# Fitting an antibody to a siderophore-interacting protein domain

A surface that mixes oily side chains with charged and polar ones poses a chemical problem: a binder must cover the hydrophobic parts without stranding polar groups away from water. This site on a siderophore-interacting protein C-terminal domain-containing protein from Micrococcales is such a surface, with methionine, leucine and aromatic rings alongside arginines, threonines and histidines. Every structure and outcome here is predicted, and none rests on a binding measurement.

Target sequence: MIDEPHFLLVGDSRDIPTIAGMLNRLPVGSAGQVYLEVASAIQIRPLPAPEGIAVHWLCRDRAPHPIPARGELAARAVAAWVSEWMPDEQGSHPHPYIMWIGCSTSAPVTQLYRDLADRLGDAHLHHPHY

Starting antibody Fv: VH: QVQLQESGPGLVKPSETLSLTCTVSGFSVSNYDWHWVRQAPGKGLEWLGVIFSPVLSDYNTPFTSRLTISVDTSKNQFSLKLSSVTAADTAVYYCARQDHRALLHWGQGTLVTVSS VL: EIVLTQSPDFQSVTPKEKVTITCRASQSVESNLHWYQQKPDQSPKLLIKHADELESGIPSRFSGSGSGTDFTLTINSLEAEDAATYYCQQSDNAPLTFGQGTKLEIK

Modelled complex:
Amino acid sequence: MIDEPHFLLVGDSRDIPTIAGMLNRLPVGSAGQVYLEVASAIQIRPLPAPEGIAVHWLCRDRAPHPIPARGELAARAVAAWVSEWMPDEQGSHPHPYIMWIGCSTSAPVTQLYRDLADRLGDAHLHHPHY
Amino acid sequence: QVQLQESGPGLVKPSETLSLTCTVSGFSVSNYDWHWVRQAPGKGLEWLGVIFSPVLSDYNTPFTSRLTISVDTSKNQFSLKLSSVTAADTAVYYCARQDHRALLHWGQGTLVTVSS
Amino acid sequence: EIVLTQSPDFQSVTPKEKVTITCRASQSVESNLHWYQQKPDQSPKLLIKHADELESGIPSRFSGSGSGTDFTLTINSLEAEDAATYYCQQSDNAPLTFGQGTKLEIK
Repeated sequence: MIDEPHFLLVGDSRDIPTIAGMLNRLPVGSAGQVYLEVASAIQIRPLPAPEGIAVHWLCRDRAPHPIPARGELAARAVAAWVSEWMPDEQGSHPHPYIMWIGCSTSAPVTQLYRDLADRLGDAHLHHPHY
Repeated sequence: QVQLQESGPGLVKPSETLSLTCTVSGFSVSNYDWHWVRQAPGKGLEWLGVIFSPVLSDYNTPFTSRLTISVDTSKNQFSLKLSSVTAADTAVYYCARQDHRALLHWGQGTLVTVSS
Repeated sequence: EIVLTQSPDFQSVTPKEKVTITCRASQSVESNLHWYQQKPDQSPKLLIKHADELESGIPSRFSGSGSGTDFTLTINSLEAEDAATYYCQQSDNAPLTFGQGTKLEIK
């Protein structure tokens, strides 16, 4: 049994074609999560993915309070994911992770990416790296 | 010192699969983003795709159904397969390493001719 | 897809003259525009990155400028070895695209 990387793919509506292509090319046994932030549920589309990858749609218009700023829901999803899946920074990771974080025009997401890169100190973190 | 070197058959028959390998030295293939670019004789440069090592890739739209870019970490190589080739696929093929969003290191290029 | 249109397609120039090549993008690429030189039978060589940053080892006679949609590569005193084809390339959004090229020849 081969221990496969655990994926995090995060994007906004502009990243959907890229992430869809990535998912179609992943091995069948791939596992992880996709978070796609959109303004409205009308932007949700079927997104074929390996059985082990869960796709989550984050709709800004469904937030219970003032509509979140662009990138805010994606940033929260990344932070929660890191808290759930990644071990303490003091040790080596017990399970390999590959993170691809789009939303390249979102300042909140860009800042989160930089903070993660500093915190984890691993060149494999930046885009989808080991 | 960084070197990229393309290798593979120089002649491919129509409808078959074009297969090229880029051998990388000076960098681990696992740590960077790797591109394929081609240039038909007398023509300009055309981006084919990128692999965000080792498994995530993005391909130029015309090639999404025919192109596969992959990494072999044990040999420190990445490769290109282009299926169902025609004469329009005759080109010099370059591999390249991305650095700060630009393509800094290039292989020397290899000509692939598609002909009967 | 972002289309890059270069001007001119071809130019025959005398050594020591100033050469200007332009690149226009079909939409803003901010400063994510790079310039490459390709000599006959050679691979492309990065000259300028991010519109105006000269790559290490490239002669100072080369310079770049612009942002948004309009970009310029300048060779301030052309040398014989600068005979080549020049390409702009954007990395603002996939797919990565190149201009059609500008061929410079020595007169």

Numbering runs sequentially along each chain. Each design is compared with the template, meaning the best design so far. Antibody residues are marked heavy-chain or light-chain, and all others belong to the target.

## CDR-H2 and the light-chain loops

Q: What does heavy-chain P54I do in CDR-H2?

A: It is computed to be strongly unfavorable. The proline has no steady target contact in the starting design, yet with isoleucine the complex cannot be placed reliably. Contacts do not explain this, though proline's ring may help hold the loop in shape. The template keeps proline.

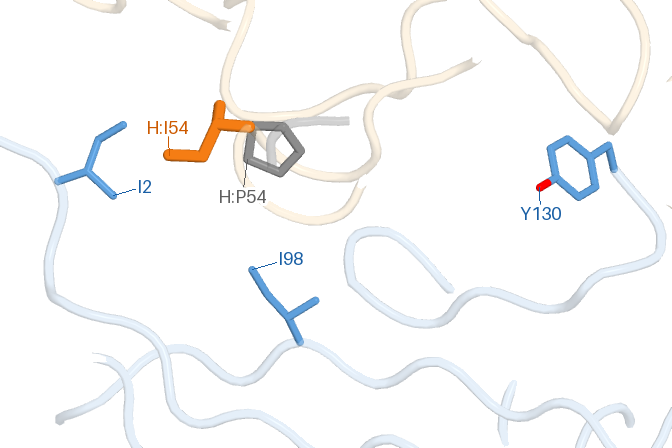
Heavy-chain P54I is shown with the old side chain in gray, the new one in orange, and target Ile2, Ile98 and Tyr130 in blue. In every panel, a dashed line is a polar contact in that particular model; the description keeps to bonds found in a majority of the models.

Q: How does light-chain N93I fare in CDR-L3?

A: The mutation is computed to be favorable. Asparagine makes no lasting contact, whereas isoleucine rests against Arg14. Arginine carries a hydrocarbon stalk beneath its charged tip, which plausibly suits a nonpolar neighbor. This design becomes the template.

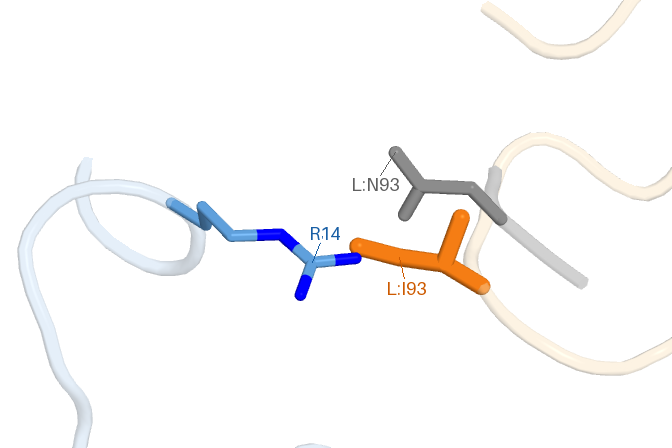
Light-chain N93I appears beside target Arg14.

Q: What follows from light-chain D52T in CDR-L2?

A: The effect is computed to be neutral. Neither aspartate nor threonine steadily engages the target. Heavy-chain Pro54 picks up contact with His124, without evident benefit, and the template is unchanged.

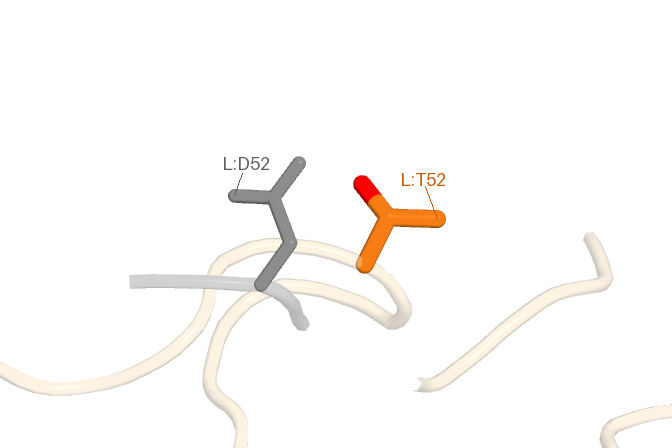
Light-chain D52T is shown with no target residue near enough to draw.

Q: Heavy-chain F52N replaces a CDR-H2 ring with a small amide. What happens?

A: This is computed to be highly unfavorable. Phenylalanine lies against Met22, Trp100 and His126, while the asparagine design has no dependable bound arrangement. An amide probably cannot replace that broad nonpolar surface. Phenylalanine stays.

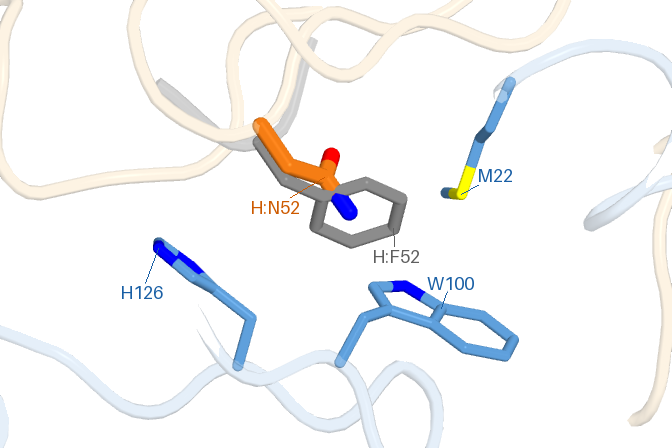
Heavy-chain F52N is drawn with target Met22, Trp100 and His126.

## CDR-H3, CDR-H1 and CDR-L3

Q: What is the effect of heavy-chain R101V in CDR-H3?

A: It is computed to be favorable, and valine enters the template. Arginine contacts His129 and Tyr130; valine keeps only His129, while heavy-chain Pro54 gains packing against His124. Shedding a long, positively charged side chain may let the antibody settle better against this histidine-rich loop.

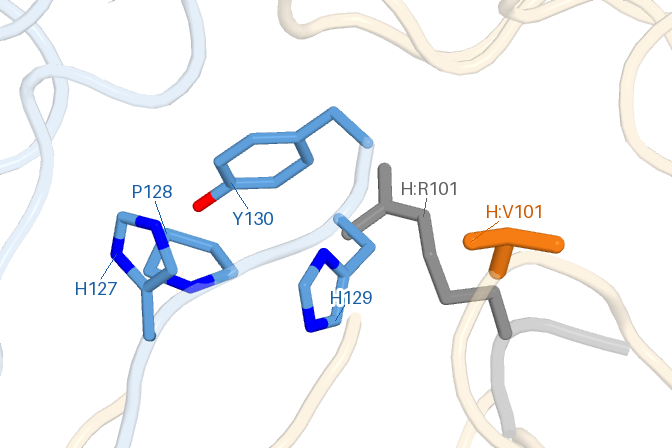
Heavy-chain R101V appears with target His127, Pro128, His129 and Tyr130.

Q: How does heavy-chain N31D, in CDR-H1, compare with the template?

A: The two are computed to be about equal. Asparagine and aspartate each only graze Ala123, so the added charge probably has little to act on. The mutation is not kept.

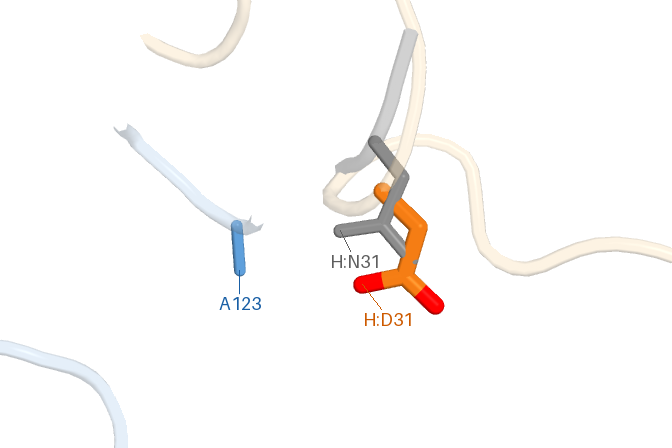
Heavy-chain N31D is shown near target Ala123.

Q: What does heavy-chain H100R bring to CDR-H3?

A: Its effect is computed to be negligible. Histidine has no consistent contact in this template, and the longer arginine reaches Tyr130. The cost of ordering a flexible side chain may offset that packing. Histidine remains.

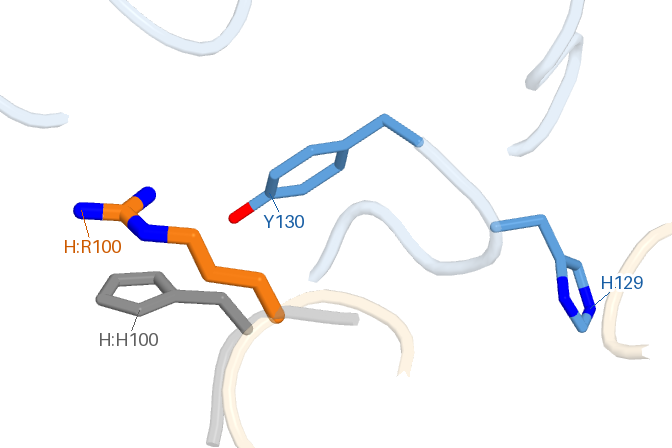
Heavy-chain H100R is drawn beside target His129 and Tyr130.

Q: Light-chain D92N removes a negative charge from CDR-L3. What is the result?

A: The mutation is computed to be neutral. Aspartate forms a salt bridge with Arg14 and also hydrogen-bonds to it through its backbone. Asparagine merely brushes Arg14, Ser104, Thr105 and Tyr130. The lost bonds may be worth little because water competes for the same groups. The template retains aspartate.

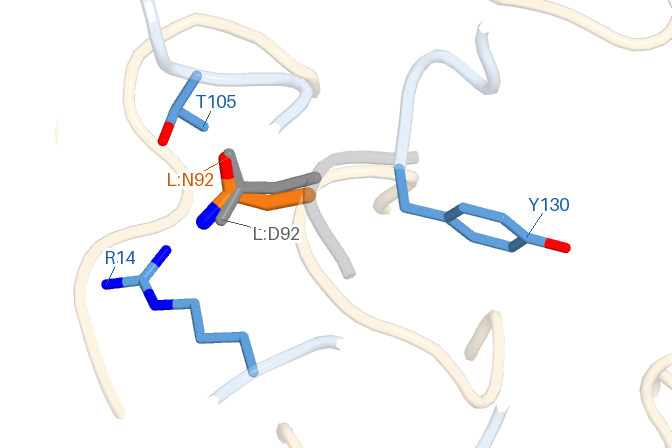
Light-chain D92N appears with target Arg14, Thr105 and Tyr130.

Q: How does CDR-H3 respond to heavy-chain V101Q?

A: Glutamine is computed to be favorable and is carried forward. It preserves valine's packing against His129 and adds a hydrogen bond to that residue's backbone. The amide seems to offer polar reach without the charge or full length of the original arginine.

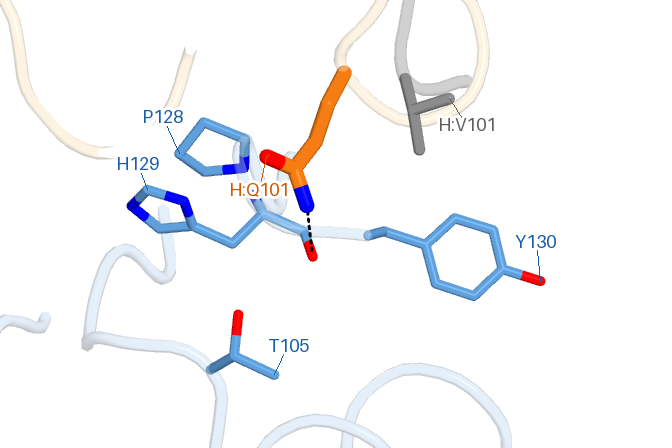
Heavy-chain V101Q is shown with target Thr105, Pro128, His129 and Tyr130.

Q: What comes of heavy-chain V29I in CDR-H1?

A: No appreciable change is computed. Neither side chain holds a target contact, and the antibody apparently accommodates the extra carbon. Valine stays in the template.

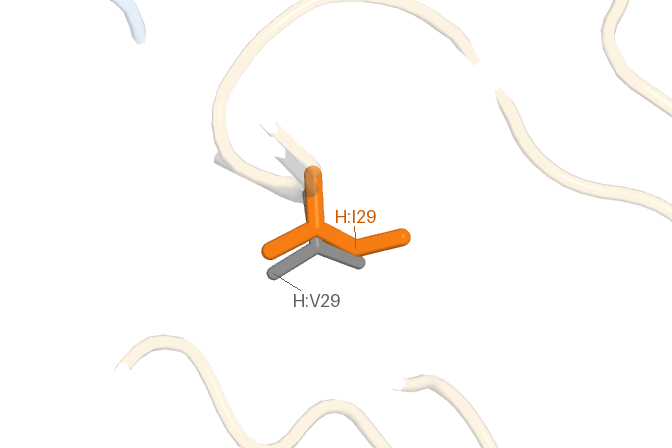
Heavy-chain V29I is drawn with no target residue in close range.

## CDR-H2 against the target's helix and strands

Q: What happens with heavy-chain D58F?

A: The design is computed to be strongly unfavorable and is set aside. Aspartate hydrogen-bonds to Thr18 and packs against it, but the phenylalanine complex cannot be modelled with confidence. The ring cannot supply that bond and may be too bulky for the space.

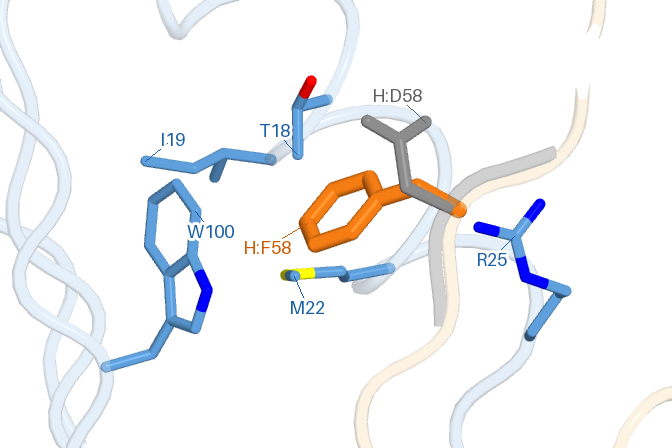
Heavy-chain D58F is laid onto the template's pose, with target Thr18, Ile19, Met22, Arg25 and Trp100.

Q: Next door, how does heavy-chain S57R fare?

A: Arginine is computed to be very unfavorable. Serine hydrogen-bonds to Arg25 through both backbone and side chain, whereas arginine only leans against it. Heavy-chain Asn31 gains packing with Ala123, and heavy-chain His100 loses the Tyr130 contact it has in this template. Lost bonds and neighboring positive charges are likely causes, and serine stays.

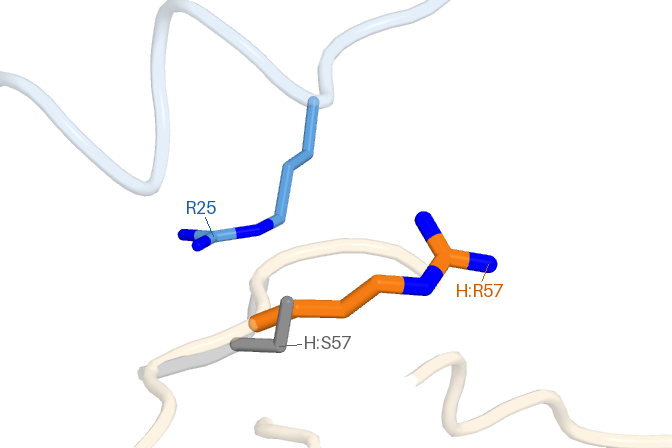
Heavy-chain S57R appears beside target Arg25.

Q: Heavy-chain D58Q exchanges an acid for a longer amide. What is the outcome?

A: It is computed to be unfavorable by a wide margin. Glutamine keeps both the hydrogen bond and the packing with Thr18, although heavy-chain Phe52 loses contact with Pro128. The local contacts do not explain so large a penalty. Together with the phenylalanine result, it suggests that aspartate's short reach, its charge or both matter. Aspartate is retained.

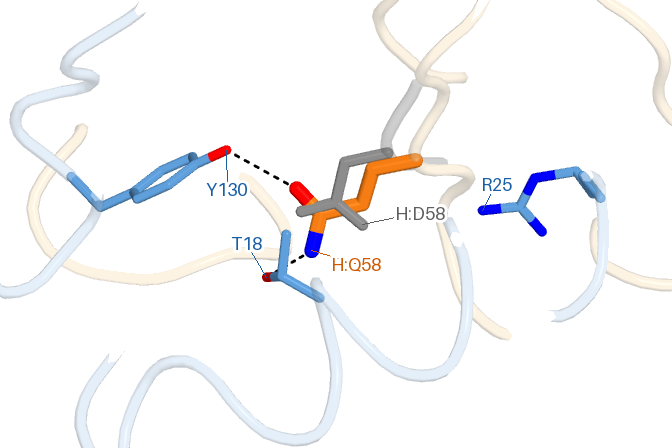
Heavy-chain D58Q is drawn with target Thr18, Arg25 and Tyr130.

Q: What does heavy-chain F52V do?

A: Valine is computed to be highly unfavorable and is not adopted. It still meets Trp100 and His126 but misses Met22 and Pro128. Heavy-chain Pro54 loses His124, and heavy-chain Leu56 trades Ile98 for Leu26. Hydrophobic character alone seems insufficient without the ring's span.

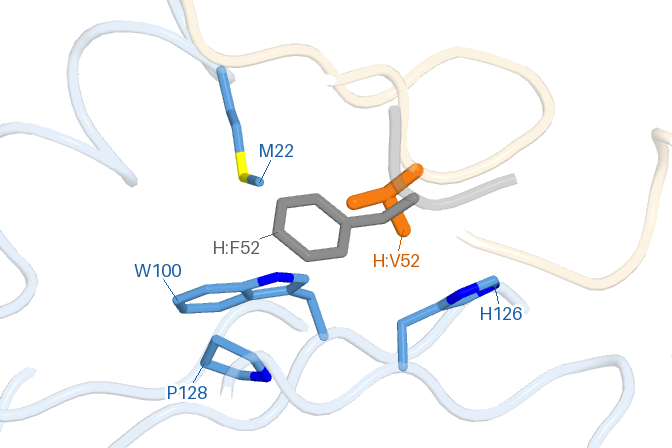
Heavy-chain F52V is shown among target Met22, Trp100, His126 and Pro128.

Q: Heavy-chain L56I swaps one isomer for another. How does it compare?

A: The swap is computed to be unfavorable. Leucine nestles among Phe7, Leu9, Met22, Ile98 and Trp100. Isoleucine keeps all but Leu9, and heavy-chain Asp58 loses its hydrogen bond to Thr18. Branching closer to the backbone probably fits this hydrophobic patch less well, so the template keeps leucine.

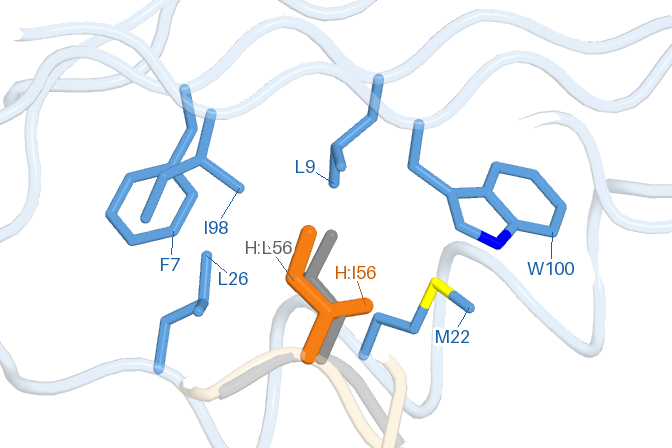
Heavy-chain L56I appears with target Phe7, Leu9, Met22, Leu26, Ile98 and Trp100.

Q: How does heavy-chain F52N behave in the present template?

A: It is again computed to be strongly unfavorable. Asparagine retains His126 but gives up Met22, Trp100 and Pro128, and the antibody shifts on the target. Heavy-chain Ser53 loses its backbone hydrogen bond to His126, and heavy-chain Pro54 leaves Ile98 and His124. Heavy-chain Val55 now meets Leu26, heavy-chain Gln101 meets Tyr130, and the light-chain Asp92 backbone bonds to Ser104, but these gains apparently cannot replace the ring. The template stands.

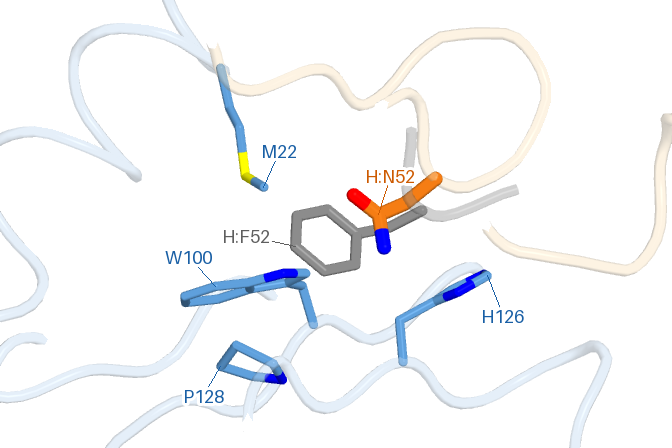
Heavy-chain F52N is drawn with target Met22, Trp100, His126 and Pro128.

Q: What results from heavy-chain Y59W?

A: The larger ring is computed to be very unfavorable, and tyrosine stays. Both residues lie against Arg25. Heavy-chain Phe52 gains Thr18 but loses Pro128, and heavy-chain Pro54 loses Ile98 and His124. Heavy-chain Asp58 adds a salt bridge to Arg25, and heavy-chain Gln101 a hydrogen bond to Ser104. Tryptophan may disturb the loop's packing more than the new polar contacts repay.

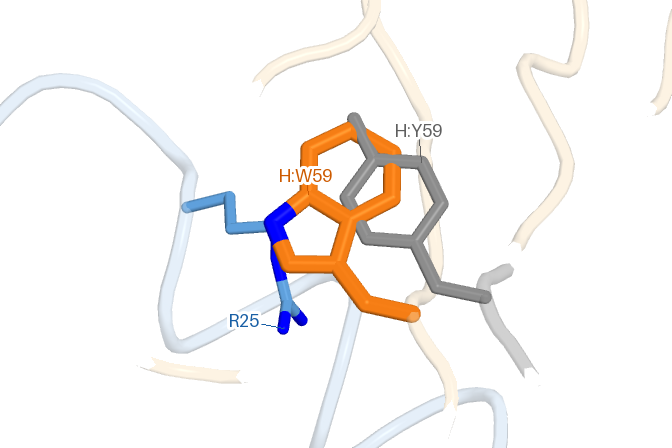
Heavy-chain Y59W is shown beside target Arg25.

## The whole interface

The best design overall combines light-chain N93I with heavy-chain R101Q, reached by way of valine. It is computed to be far more favorable than the start, and its interface is predicted with confidence.

Final design: VH: QVQLQESGPGLVKPSETLSLTCTVSGFSVSNYDWHWVRQAPGKGLEWLGVIFSPVLSDYNTPFTSRLTISVDTSKNQFSLKLSSVTAADTAVYYCARQDHQALLHWGQGTLVTVSS VL: EIVLTQSPDFQSVTPKEKVTITCRASQSVESNLHWYQQKPDQSPKLLIKHADELESGIPSRFSGSGSGTDFTLTINSLEAEDAATYYCQQSDIAPLTFGQGTKLEIK

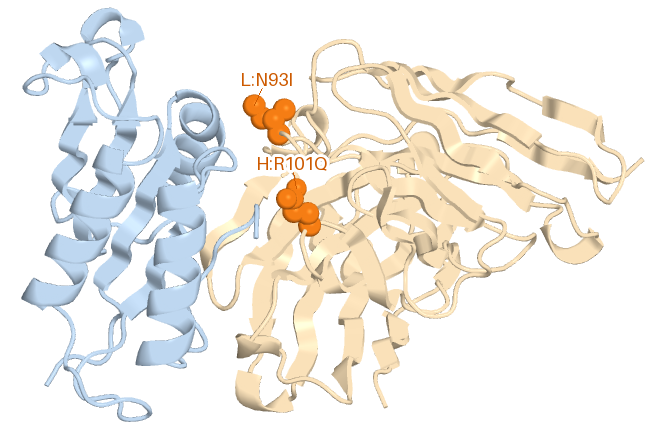
The final complex shows the target in pale blue, the antibody in pale orange, and side chains that differ from the start as orange spheres.

The predictions favor an interface carried by CDR-H2. Heavy-chain Phe52 supplies a broad ring against Met22, Trp100, His126 and Pro128, heavy-chain Leu56 fits the adjoining hydrophobic patch, and heavy-chain Pro54 probably shapes the loop. Along the helix, they favor small, hydrogen-bonding heavy-chain Ser57 and aromatic heavy-chain Tyr59 at Arg25, with short, acidic heavy-chain Asp58 at Thr18.

Around that core, the predictions prefer nonpolar light-chain Ile93 against Arg14 and the neutral amide of heavy-chain Gln101 at the His129 backbone. They are indifferent to the mutations tried at heavy-chain positions 29, 31 and 100 and light-chain positions 52 and 92. Within heavy-chain CDR-H2, they argue against shrinking the ring at 52, replacing the proline at 54, moving the branch at 56, placing arginine at 57, or enlarging the side chains at 58 and 59.